# A nanobody against the helical face of an HPt domain

A helical surface poses a problem of both shape and chemistry. On the HPt domain-containing protein from Nitrospirota, glycines and alanines leave low ground between larger hydrophobic side chains, with charged groups close by. A binder must cover the nonpolar surface while leaving those charges either a partner or access to water. All structures and outcomes described here are computational predictions, not measurements.

Target sequence: MQNSGDTAPEWLEGDKKLFSGIKNIFIKNVPSQMERLKDAFASNDISTIELLSHSIKGAAAMIGAMPLKEEAGKVEQAAMESDLDNARVCFEGMEREFKKTLSALQSS

Starting nanobody (VHH): DVQLVESGGGLVQPGGSLRLSCAASESIIRFPAMAWYRQGPGEQRELVAVIYSDGSILYADSVKGRFTISRDNAKNMVYLLMSNLRPEDTAVYYCNRDPDSPWGQGTQVTVSS

The predicted pose of the binder on its target:
């Protein structure tokens, strides 16, 4: 099962226009959320880190980008535990998966 | 974990209307999206409508113009207003914050004469 965000999830199967709309909202909104998340890390704003990582986790789930969803969940969990050092480590993985997801969505 | 309870289903004639409700156990303000799905007899679950925290709304083509998704953050409720119902809208309807979260029992909508 390959849910990298470049193929429709099962629950969107057969509705190409709806999936395209969901992908377009991701492309429109998530890059700015990632930049704001970077800013929150720079300012040690752990509540904003939790909020934005949660938001991106949900967005990733909606397009079936399971690797990104998983990495965003790790950042969210670390923020909920007030573990900023671990959140920063997890954010590196989240950034890599975001770039892969965005590239896949824009090339498909 | 957020618990979601769907209600408002029933038997309705073609052309009729129903309003489905989704009650959440936690504040829905923090969810980036809330959505309605449906599963017809012998079919896969499919997305019907989604409402995003930024106010964006998307509908499946099969329901566009007939269904309206909305939410009431103060009551932790998400709604699906269904108008001009057709037999092919017959399904169990589910709400969820994302498809990887646990599913509720759903609410049955049956459109039959």
């Amino acid at each position: 099962m390959q849910n990298s965000g470049d193929t429709a999830p099962e629950w969107l199967e057969g509705d190409k226009k709806l999936f395209s709309g969901i992908k377009n909202i991701f492309i429109k909104n998530v890059p700015s959320q990632m930049e704001r998340l970077k800013d929150a890390f720079a300012s040690n704003d752990i509540s904003t880190i939790e909020l934005l990582s949660h938001s991106i986790k949900g967005a990733a789930a909606m397009i079936g980008a399971m690797p990104l969803k998983e990495e965003a969940g790790k950042v969210e969990q670390a923020a909920m535990e007030s573990d900023l050092d671990n959140a920063r480590v997890c954010f590196e993985g989240m950034e890599r998966e975001f770039k892969k997801t965005l590239s896949a969505l824009q090339s498909s | 974990d957020v618990q979601l309870v769907e209600s408002g289903g029933g038997l309705v004639q073609p052309g009729g209307s129903l309003r489905l409700s989704c009650a959440a156990s936690e504040s829905i303000i923090r969810f980036p999206a809330m959505a309605w799905y449906r599963q017809g007899p012998g079919e896969q679950r499919e997305l019907v409508a989604v409402i995003y925290s930024d106010g964006s709304i998307l509908y499946a083509d099969s329901v566009k113009g007939r269904f309206t998704i909305s939410r009431d953050n103060a009551k932790n409720m998400v709604y699906l207003l269904m108008s001009n119902l057709r037999p092919e809208d017959t399904a169990v309807y589910y709400c969820n914050r994302d498809p990887d979260s646990p599913w509720g029992q759903g609410t049955q909508v049956t459109v039959s004469s």

Numbering runs sequentially along each chain and follows no antibody scheme. Initially, the binder's framework residues Tyr37 and Leu47 meet target Trp11, while binder Leu58, in the CDR2 loop, lies across target Leu18, Gly21, Ile22 and Ile25. CDR1 sits near target His54, and CDR3 near target Ala61. Each round mutates the running best, at first the starting design, and its mutations carry forward only if they improve on it.

## CDR1 and the neighbouring loops

Round 1 combines p.Phe31Ser in CDR1 with p.Pro99Met in CDR3, giving a poorer predicted binder. Phe31 originally grazes target His54, and Pro99 rests against target Trp11 and Ala61. The variant has no reliable modelled placement. Losing proline's rigid ring may matter, but the two effects cannot be separated.

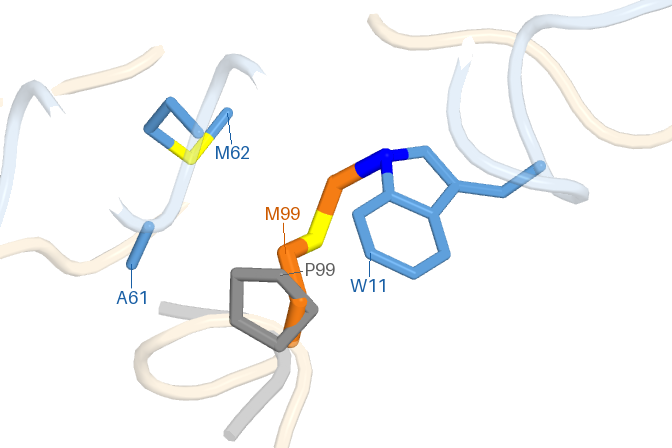
The p.Pro99Met site, with the old side chain gray, the new one orange, and target Trp11, Ala61 and Met62 blue. These views use one predicted model apiece and draw its polar contacts as dashes; the text goes by what most predictions agree on, which may be fewer bonds.

Round 2 introduces p.Phe31Tyr and p.Pro32Tyr in CDR1, and the result is superior by the score. Tyr31 meets target Leu51, while position 32 moves from target Ser55 and Gly58 to Leu51 and His54. Elsewhere, binder Asp54 gains a salt bridge to target Lys28, binder Asp61 a backbone hydrogen bond to target Asp15, and binder Asp98 contact with target Gly58. Added aromatic surface plausibly helps, though neither tyrosine can take sole credit. Both enter the running best.

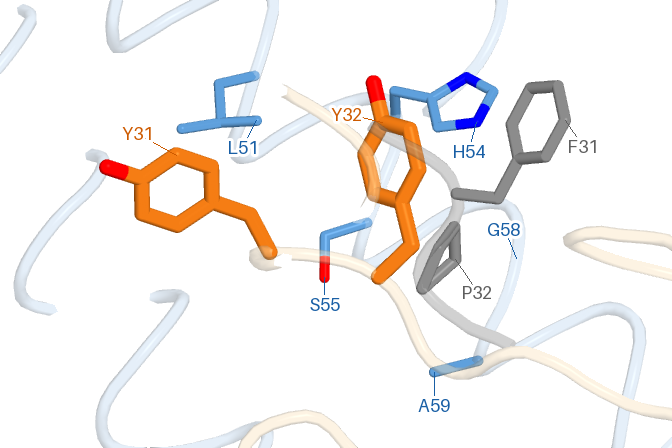
The p.Pro32Tyr and p.Phe31Tyr sites beside target Leu51, His54, Ser55 and Gly58.

With p.Tyr52Arg in CDR2 and p.Asp100Leu in CDR3, round 3 is far inferior by the score. A ring lying on target Ile25 becomes a flexible cation, and the carboxylate paired with target Lys69 disappears. Either change could be costly, but the new complex is too uncertain to say.

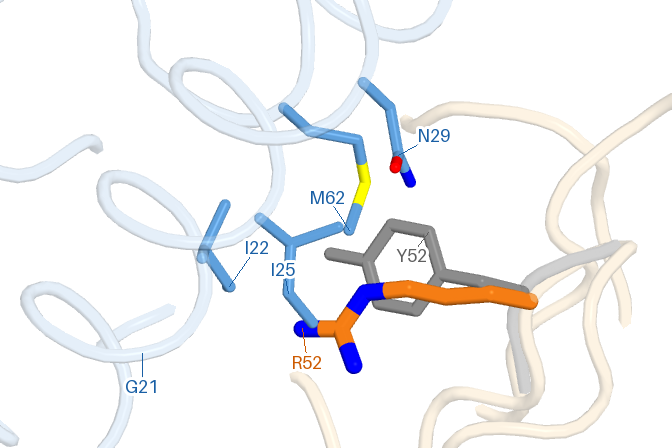
An overlay of p.Tyr52Arg on the earlier pose, near target Ile22, Ile25 and Asn29.

Round 4 pairs p.Tyr32Leu with p.Asp98Tyr in CDR3 and yields a much poorer predicted binder. It removes the ring against target Leu51 and His54 and adds bulk beside target Gly58. Crowding is conceivable, although no dependable arrangement emerges.

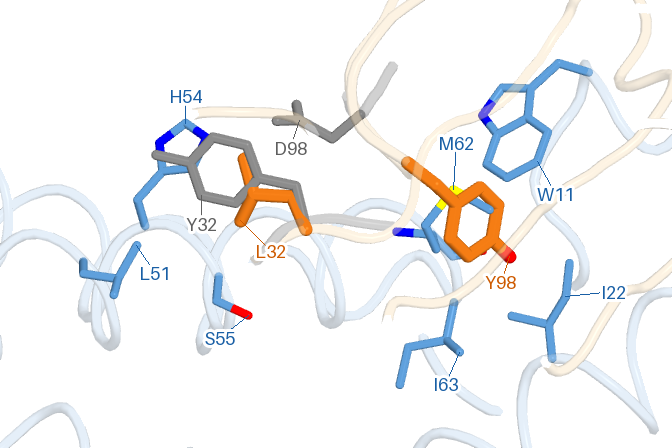
The mutations p.Tyr32Leu and p.Asp98Tyr laid onto the earlier pose, with target Trp11, Leu51, His54 and Met62.

In round 5, p.Asp98Gly and p.Asp100Leu leave the design far inferior by the score. The replaced aspartates contact target Gly58 and Lys69, respectively. Glycine may loosen CDR3 as the loop loses negative charge, but the new contacts cannot be assigned with confidence.

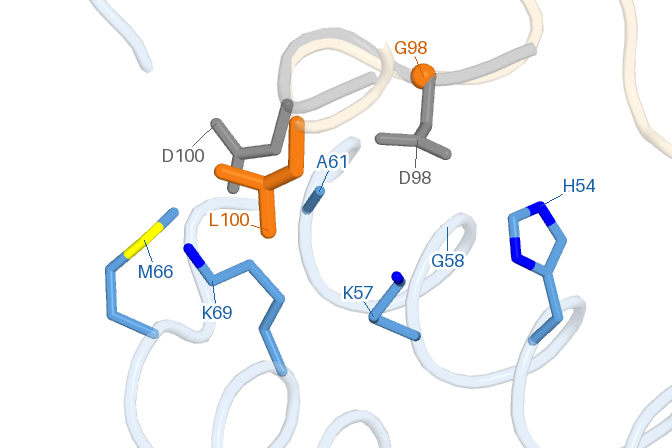
An overlay of p.Asp100Leu and p.Asp98Gly on the earlier pose, near target Gly58, Ala61 and Lys69.

Round 6 makes p.Tyr32Lys alone, producing a much poorer predicted binder. The tyrosine lies against target Leu51 and His54, whereas the lysine variant finds no convincing placement. A slender, charged chain seems a poor substitute for a broad ring here.

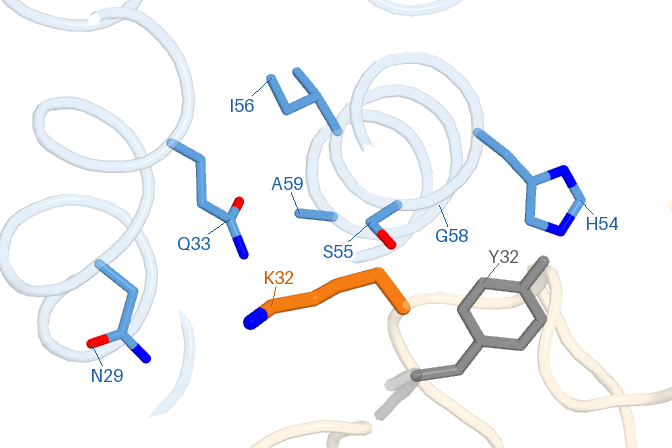
The p.Tyr32Lys site among target Asn29, Gln33, His54 and Ser55.

## Polar and nonpolar contacts of CDR2 and CDR3

Round 7, with p.Asp54Thr in CDR2 and p.Pro99Trp, is inferior by the score. Thr54 still touches target Asn29 but lacks aspartate's hydrogen bond to it and the salt bridge to target Lys28. Despite its size, Trp99 only brushes target Trp11, where proline fits against both Trp11 and Ala61. Binder Asp98 also leaves target Gly58.

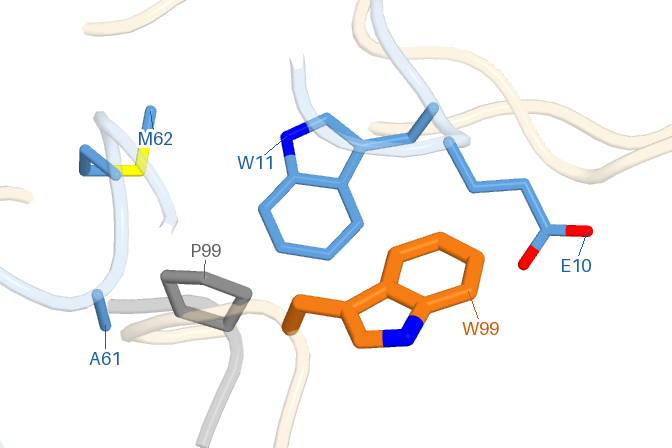
The p.Pro99Trp site beside target Glu10, Trp11, Ala61 and Met62.

The mutations of round 8, p.Asp54Asn and p.Ser101Tyr in CDR3, give a poorer predicted binder. Neutral Asn54 scarcely reaches target Asn29, and Tyr101 finds no lasting partner where serine grazes target His54. Binder Tyr32, Asp61 and Asp98 lose their respective links to target Leu51, Asp15 and Gly58. Charge at binder position 54 may be useful, although neither replacement is tested alone.

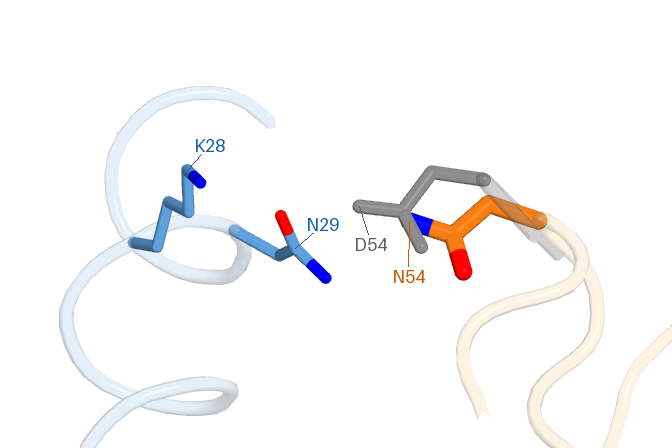
The p.Asp54Asn site facing target Lys28 and Asn29.

Round 9 applies p.Tyr31Phe and p.Pro99Ser and proves inferior by the score. Phe31 keeps the contact with target Leu51, while Ser99 retains target Trp11 but gives up Ala61. Binder Gln44 newly touches target Glu10. Proline's compact, nonpolar shape may suit this spot, though the missing hydroxyl at position 31 could also count.

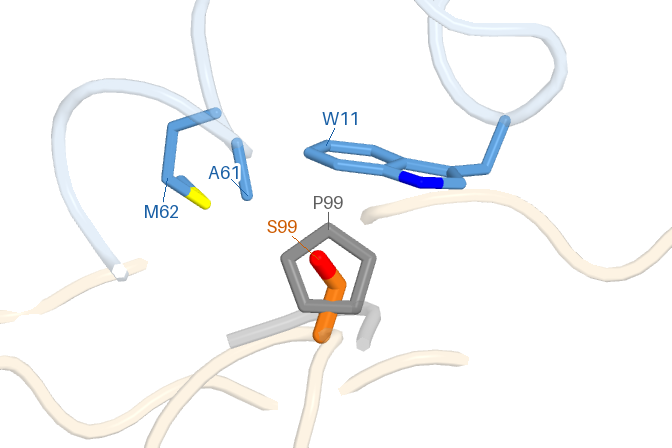
The p.Pro99Ser site with target Trp11, Ala61 and Met62.

In round 10, p.Tyr52Asn with p.Asp100Gly makes a much poorer predicted binder. The ring on target Ile25 and the charge facing target Lys69 are both removed. Smaller residues probably offer too little in exchange, but the variant's position remains unresolved.

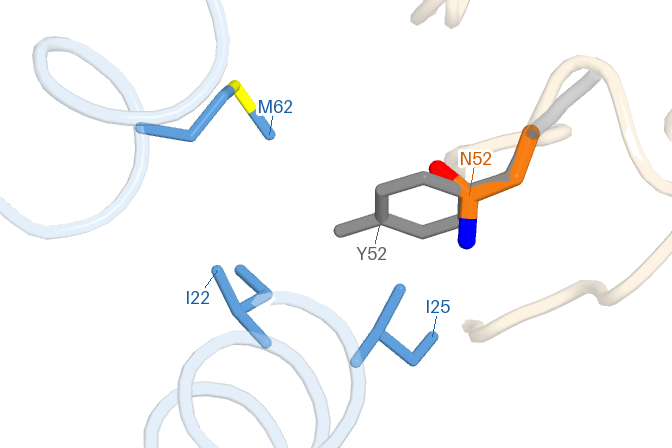
An overlay of p.Tyr52Asn on the earlier pose, near target Ile22, Ile25 and Met62.

## CDR1 and the surface around target Gly58

Round 11 changes only p.Ile29Ser in CDR1 and is far superior by the score. Neither side chain holds a steady contact with the target, yet the neighbours rearrange. Binder Tyr32 leaves target Leu51 and His54 for Val30 and Ala59, and binder Arg30 replaces Tyr31 against target Leu51. A small polar residue may let the loop settle differently, seating the Tyr32 ring between helices. Ser29 joins the running best.

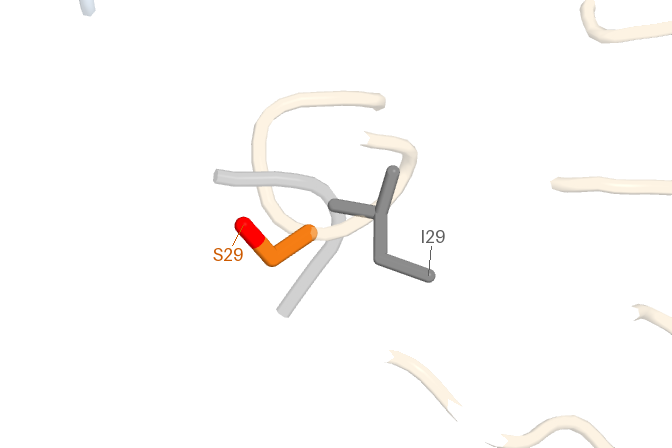
The p.Ile29Ser site, with no target residue near enough to draw.

Round 12 tries p.Ala33Phe, also in CDR1, and gives a poorer predicted binder. Alanine has no stable partner, whereas phenylalanine reaches target Gly58 and Met62. However, binder Asp98 loses contact with target Ala61, suggesting that the added ring displaces part of CDR3.

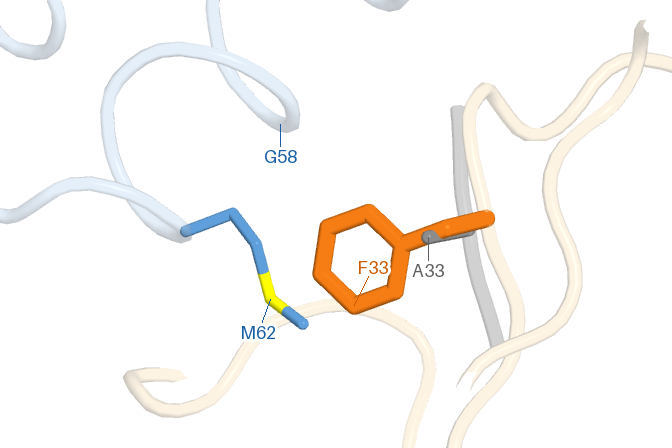
The p.Ala33Phe site beside target Gly58 and Met62.

Carrying p.Tyr32Phe and p.Asp100Ser, the round 13 design is inferior by the score. Tyr32 spans target Val30, Ser55, Ala59 and Met62, of which phenylalanine keeps only Ala59. Ser100 touches target Lys69 without the salt bridge. The tyrosine hydroxyl may help position the ring, but its contribution is not isolated.

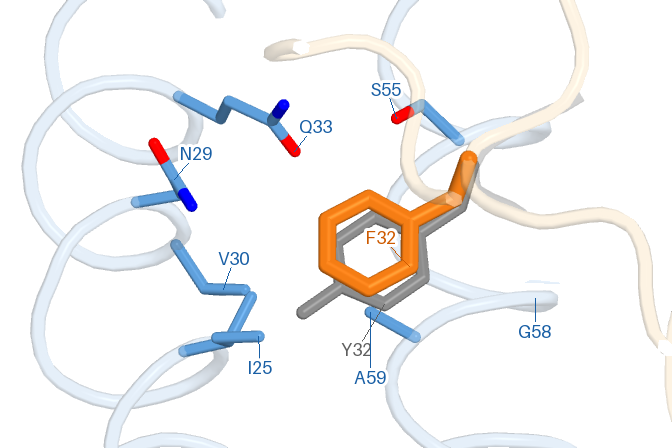
The p.Tyr32Phe site among target Val30, Gln33, Ser55 and Ala59.

Round 14 tests p.Tyr32Thr by itself, and the design is a much poorer predicted binder. Threonine hydrogen-bonds to the backbone of target Ser55 and touches Gly58 and Ala59, but misses Val30 and Met62. Binder Arg30 also loses target Leu51. The new hydrogen bond apparently cannot make up for tyrosine's reach.

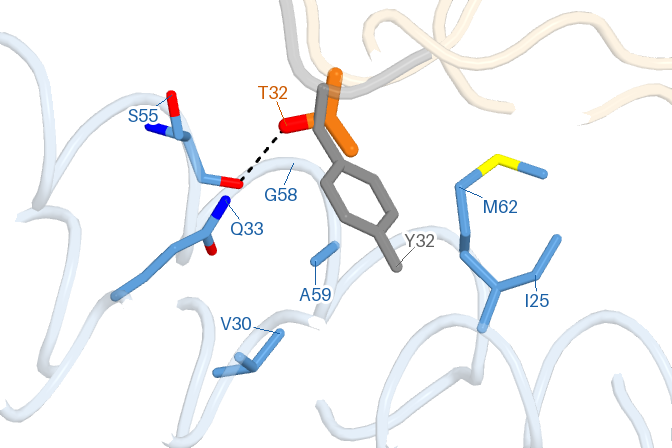
The p.Tyr32Thr site with target Val30, Ser55, Gly58, Ala59 and Met62.

Round 15 joins p.Tyr32Ile to p.Ser56Glu in CDR2 and comes out far inferior by the score. Ile32 contacts only target Gly58 and Ala59. Glu56 lies against target Ile25 and forms a salt bridge with Lys28, residues that serine merely skims, while binder Leu47 loses its packing against target Trp11. The added ion pair seems insufficient to offset the losses.

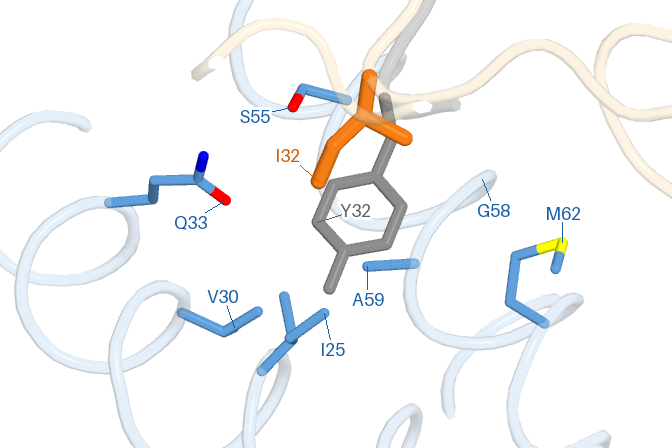
The p.Tyr32Ile site near target Val30, Gly58, Ala59 and Met62.

In round 16, p.Tyr32Gly and p.Ser56Asp produce a much poorer predicted binder. Asp56 likewise engages target Ile25 and pairs with Lys28, but Gly32 retains only a faint touch on target Ser55. Vacating the tyrosine's space is the likely cost, in keeping with the threonine result.

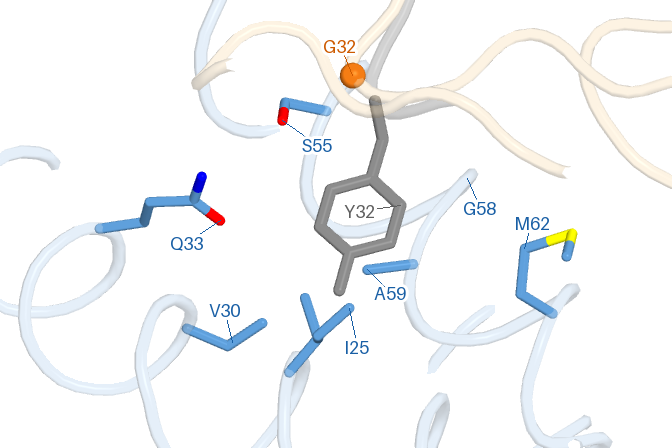
The p.Tyr32Gly site amid target Val30, Ser55, Ala59 and Met62.

## The flanks at target Ile25, Leu51 and Lys69

Round 17, combining p.Arg30Ser with p.Tyr52Asp, is far inferior by the score. Ser30 preserves contact with target Leu51. Asp52 stays on target Ile25, adding a salt bridge to Lys28 and a hydrogen bond to Asn29. Binder Tyr32 gains target Ile25 and the Phe26 backbone, and binder Gln44 gains target Glu10. Against this, binder Asp54 loses its hydrogen bond to target Asn29, and binder Leu47 its packing against target Trp11. The neighbouring aspartates may compete, but the contacts do not clearly explain so large a decline.

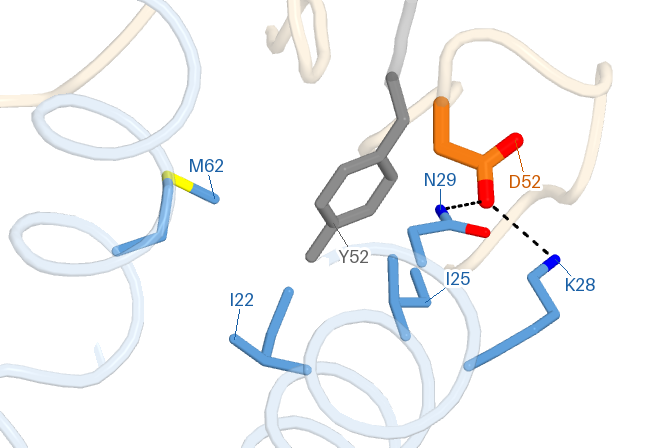
The p.Tyr52Asp site facing target Ile25, Lys28 and Asn29.

Round 18 brings p.Arg30Leu together with p.Arg97Ile in CDR3, leaving the design essentially level by the score. Leucine touches target Leu51 as arginine does. Ile97 remains marginally against target Met62 and loses a glancing contact with His54. Neither positive charge appears essential, and the running best stands.

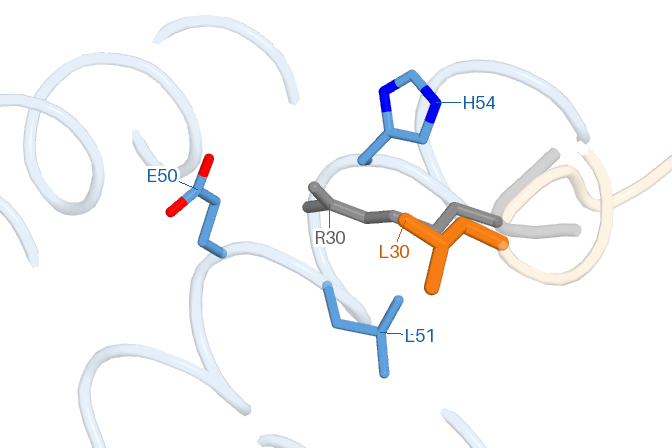
The p.Arg30Leu site beside target Glu50, Leu51 and His54.

In round 19, p.Tyr52Phe and p.Asp100Tyr give a better predicted binder. Phe52 keeps target Ile25 and adds Ile22, a nonpolar setting suited to a plain ring. Tyr100 gives up the salt bridge but lies against target Ala61, Met66 and Lys69 and hydrogen-bonds to Trp11. Broader packing plausibly repays the lost ion pair, though the gain cannot be divided between the mutations. Both are kept.

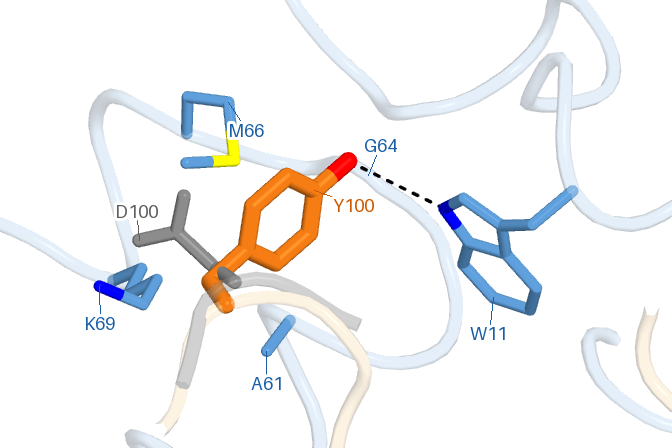
The p.Asp100Tyr site among target Trp11, Ala61, Met66 and Lys69.

## The assembled interface

The round 19 design is the best overall, carrying p.Ile29Ser, p.Phe31Tyr, p.Pro32Tyr, p.Tyr52Phe and p.Asp100Tyr. It is a far better predicted binder than the start, with a confidently modelled interface.

Final sequence: DVQLVESGGGLVQPGGSLRLSCAASESISRYYAMAWYRQGPGEQRELVAVIFSDGSILYADSVKGRFTISRDNAKNMVYLLMSNLRPEDTAVYYCNRDPYSPWGQGTQVTVSS

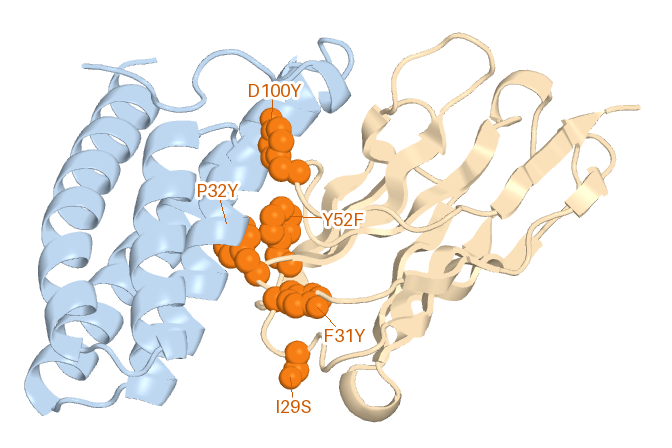
The whole final complex, with the target pale blue, the binder pale orange, and side chains that differ from the start as orange spheres.

The predictions favor aromatic side chains fitted to this target's nonpolar surface. The clearest case is binder Tyr32, which covers target Val30, Ser55, Gly58, Ala59 and Met62, apparently helped from outside the interface by binder Ser29. Binder Phe52 and Tyr100 are favored as a pair, and binder Tyr31 rests on target His54. Binder Tyr37, Leu47 and Leu58 cover the hydrophobic stretch from target Trp11 to Ile25, although no round tests them.

More tentatively, the predictions favor binder Asp54 facing target Lys28 and Asn29, and a compact binder Pro99 against target Trp11. They disfavor small, aliphatic or charged residues at binder position 32 and a bulky ring at 33, and every design with a polar, nonaromatic residue at 52 fares badly. An extra salt bridge or hydrogen bond brings no predicted net gain in the designs that also give up the ring at 32 or 52.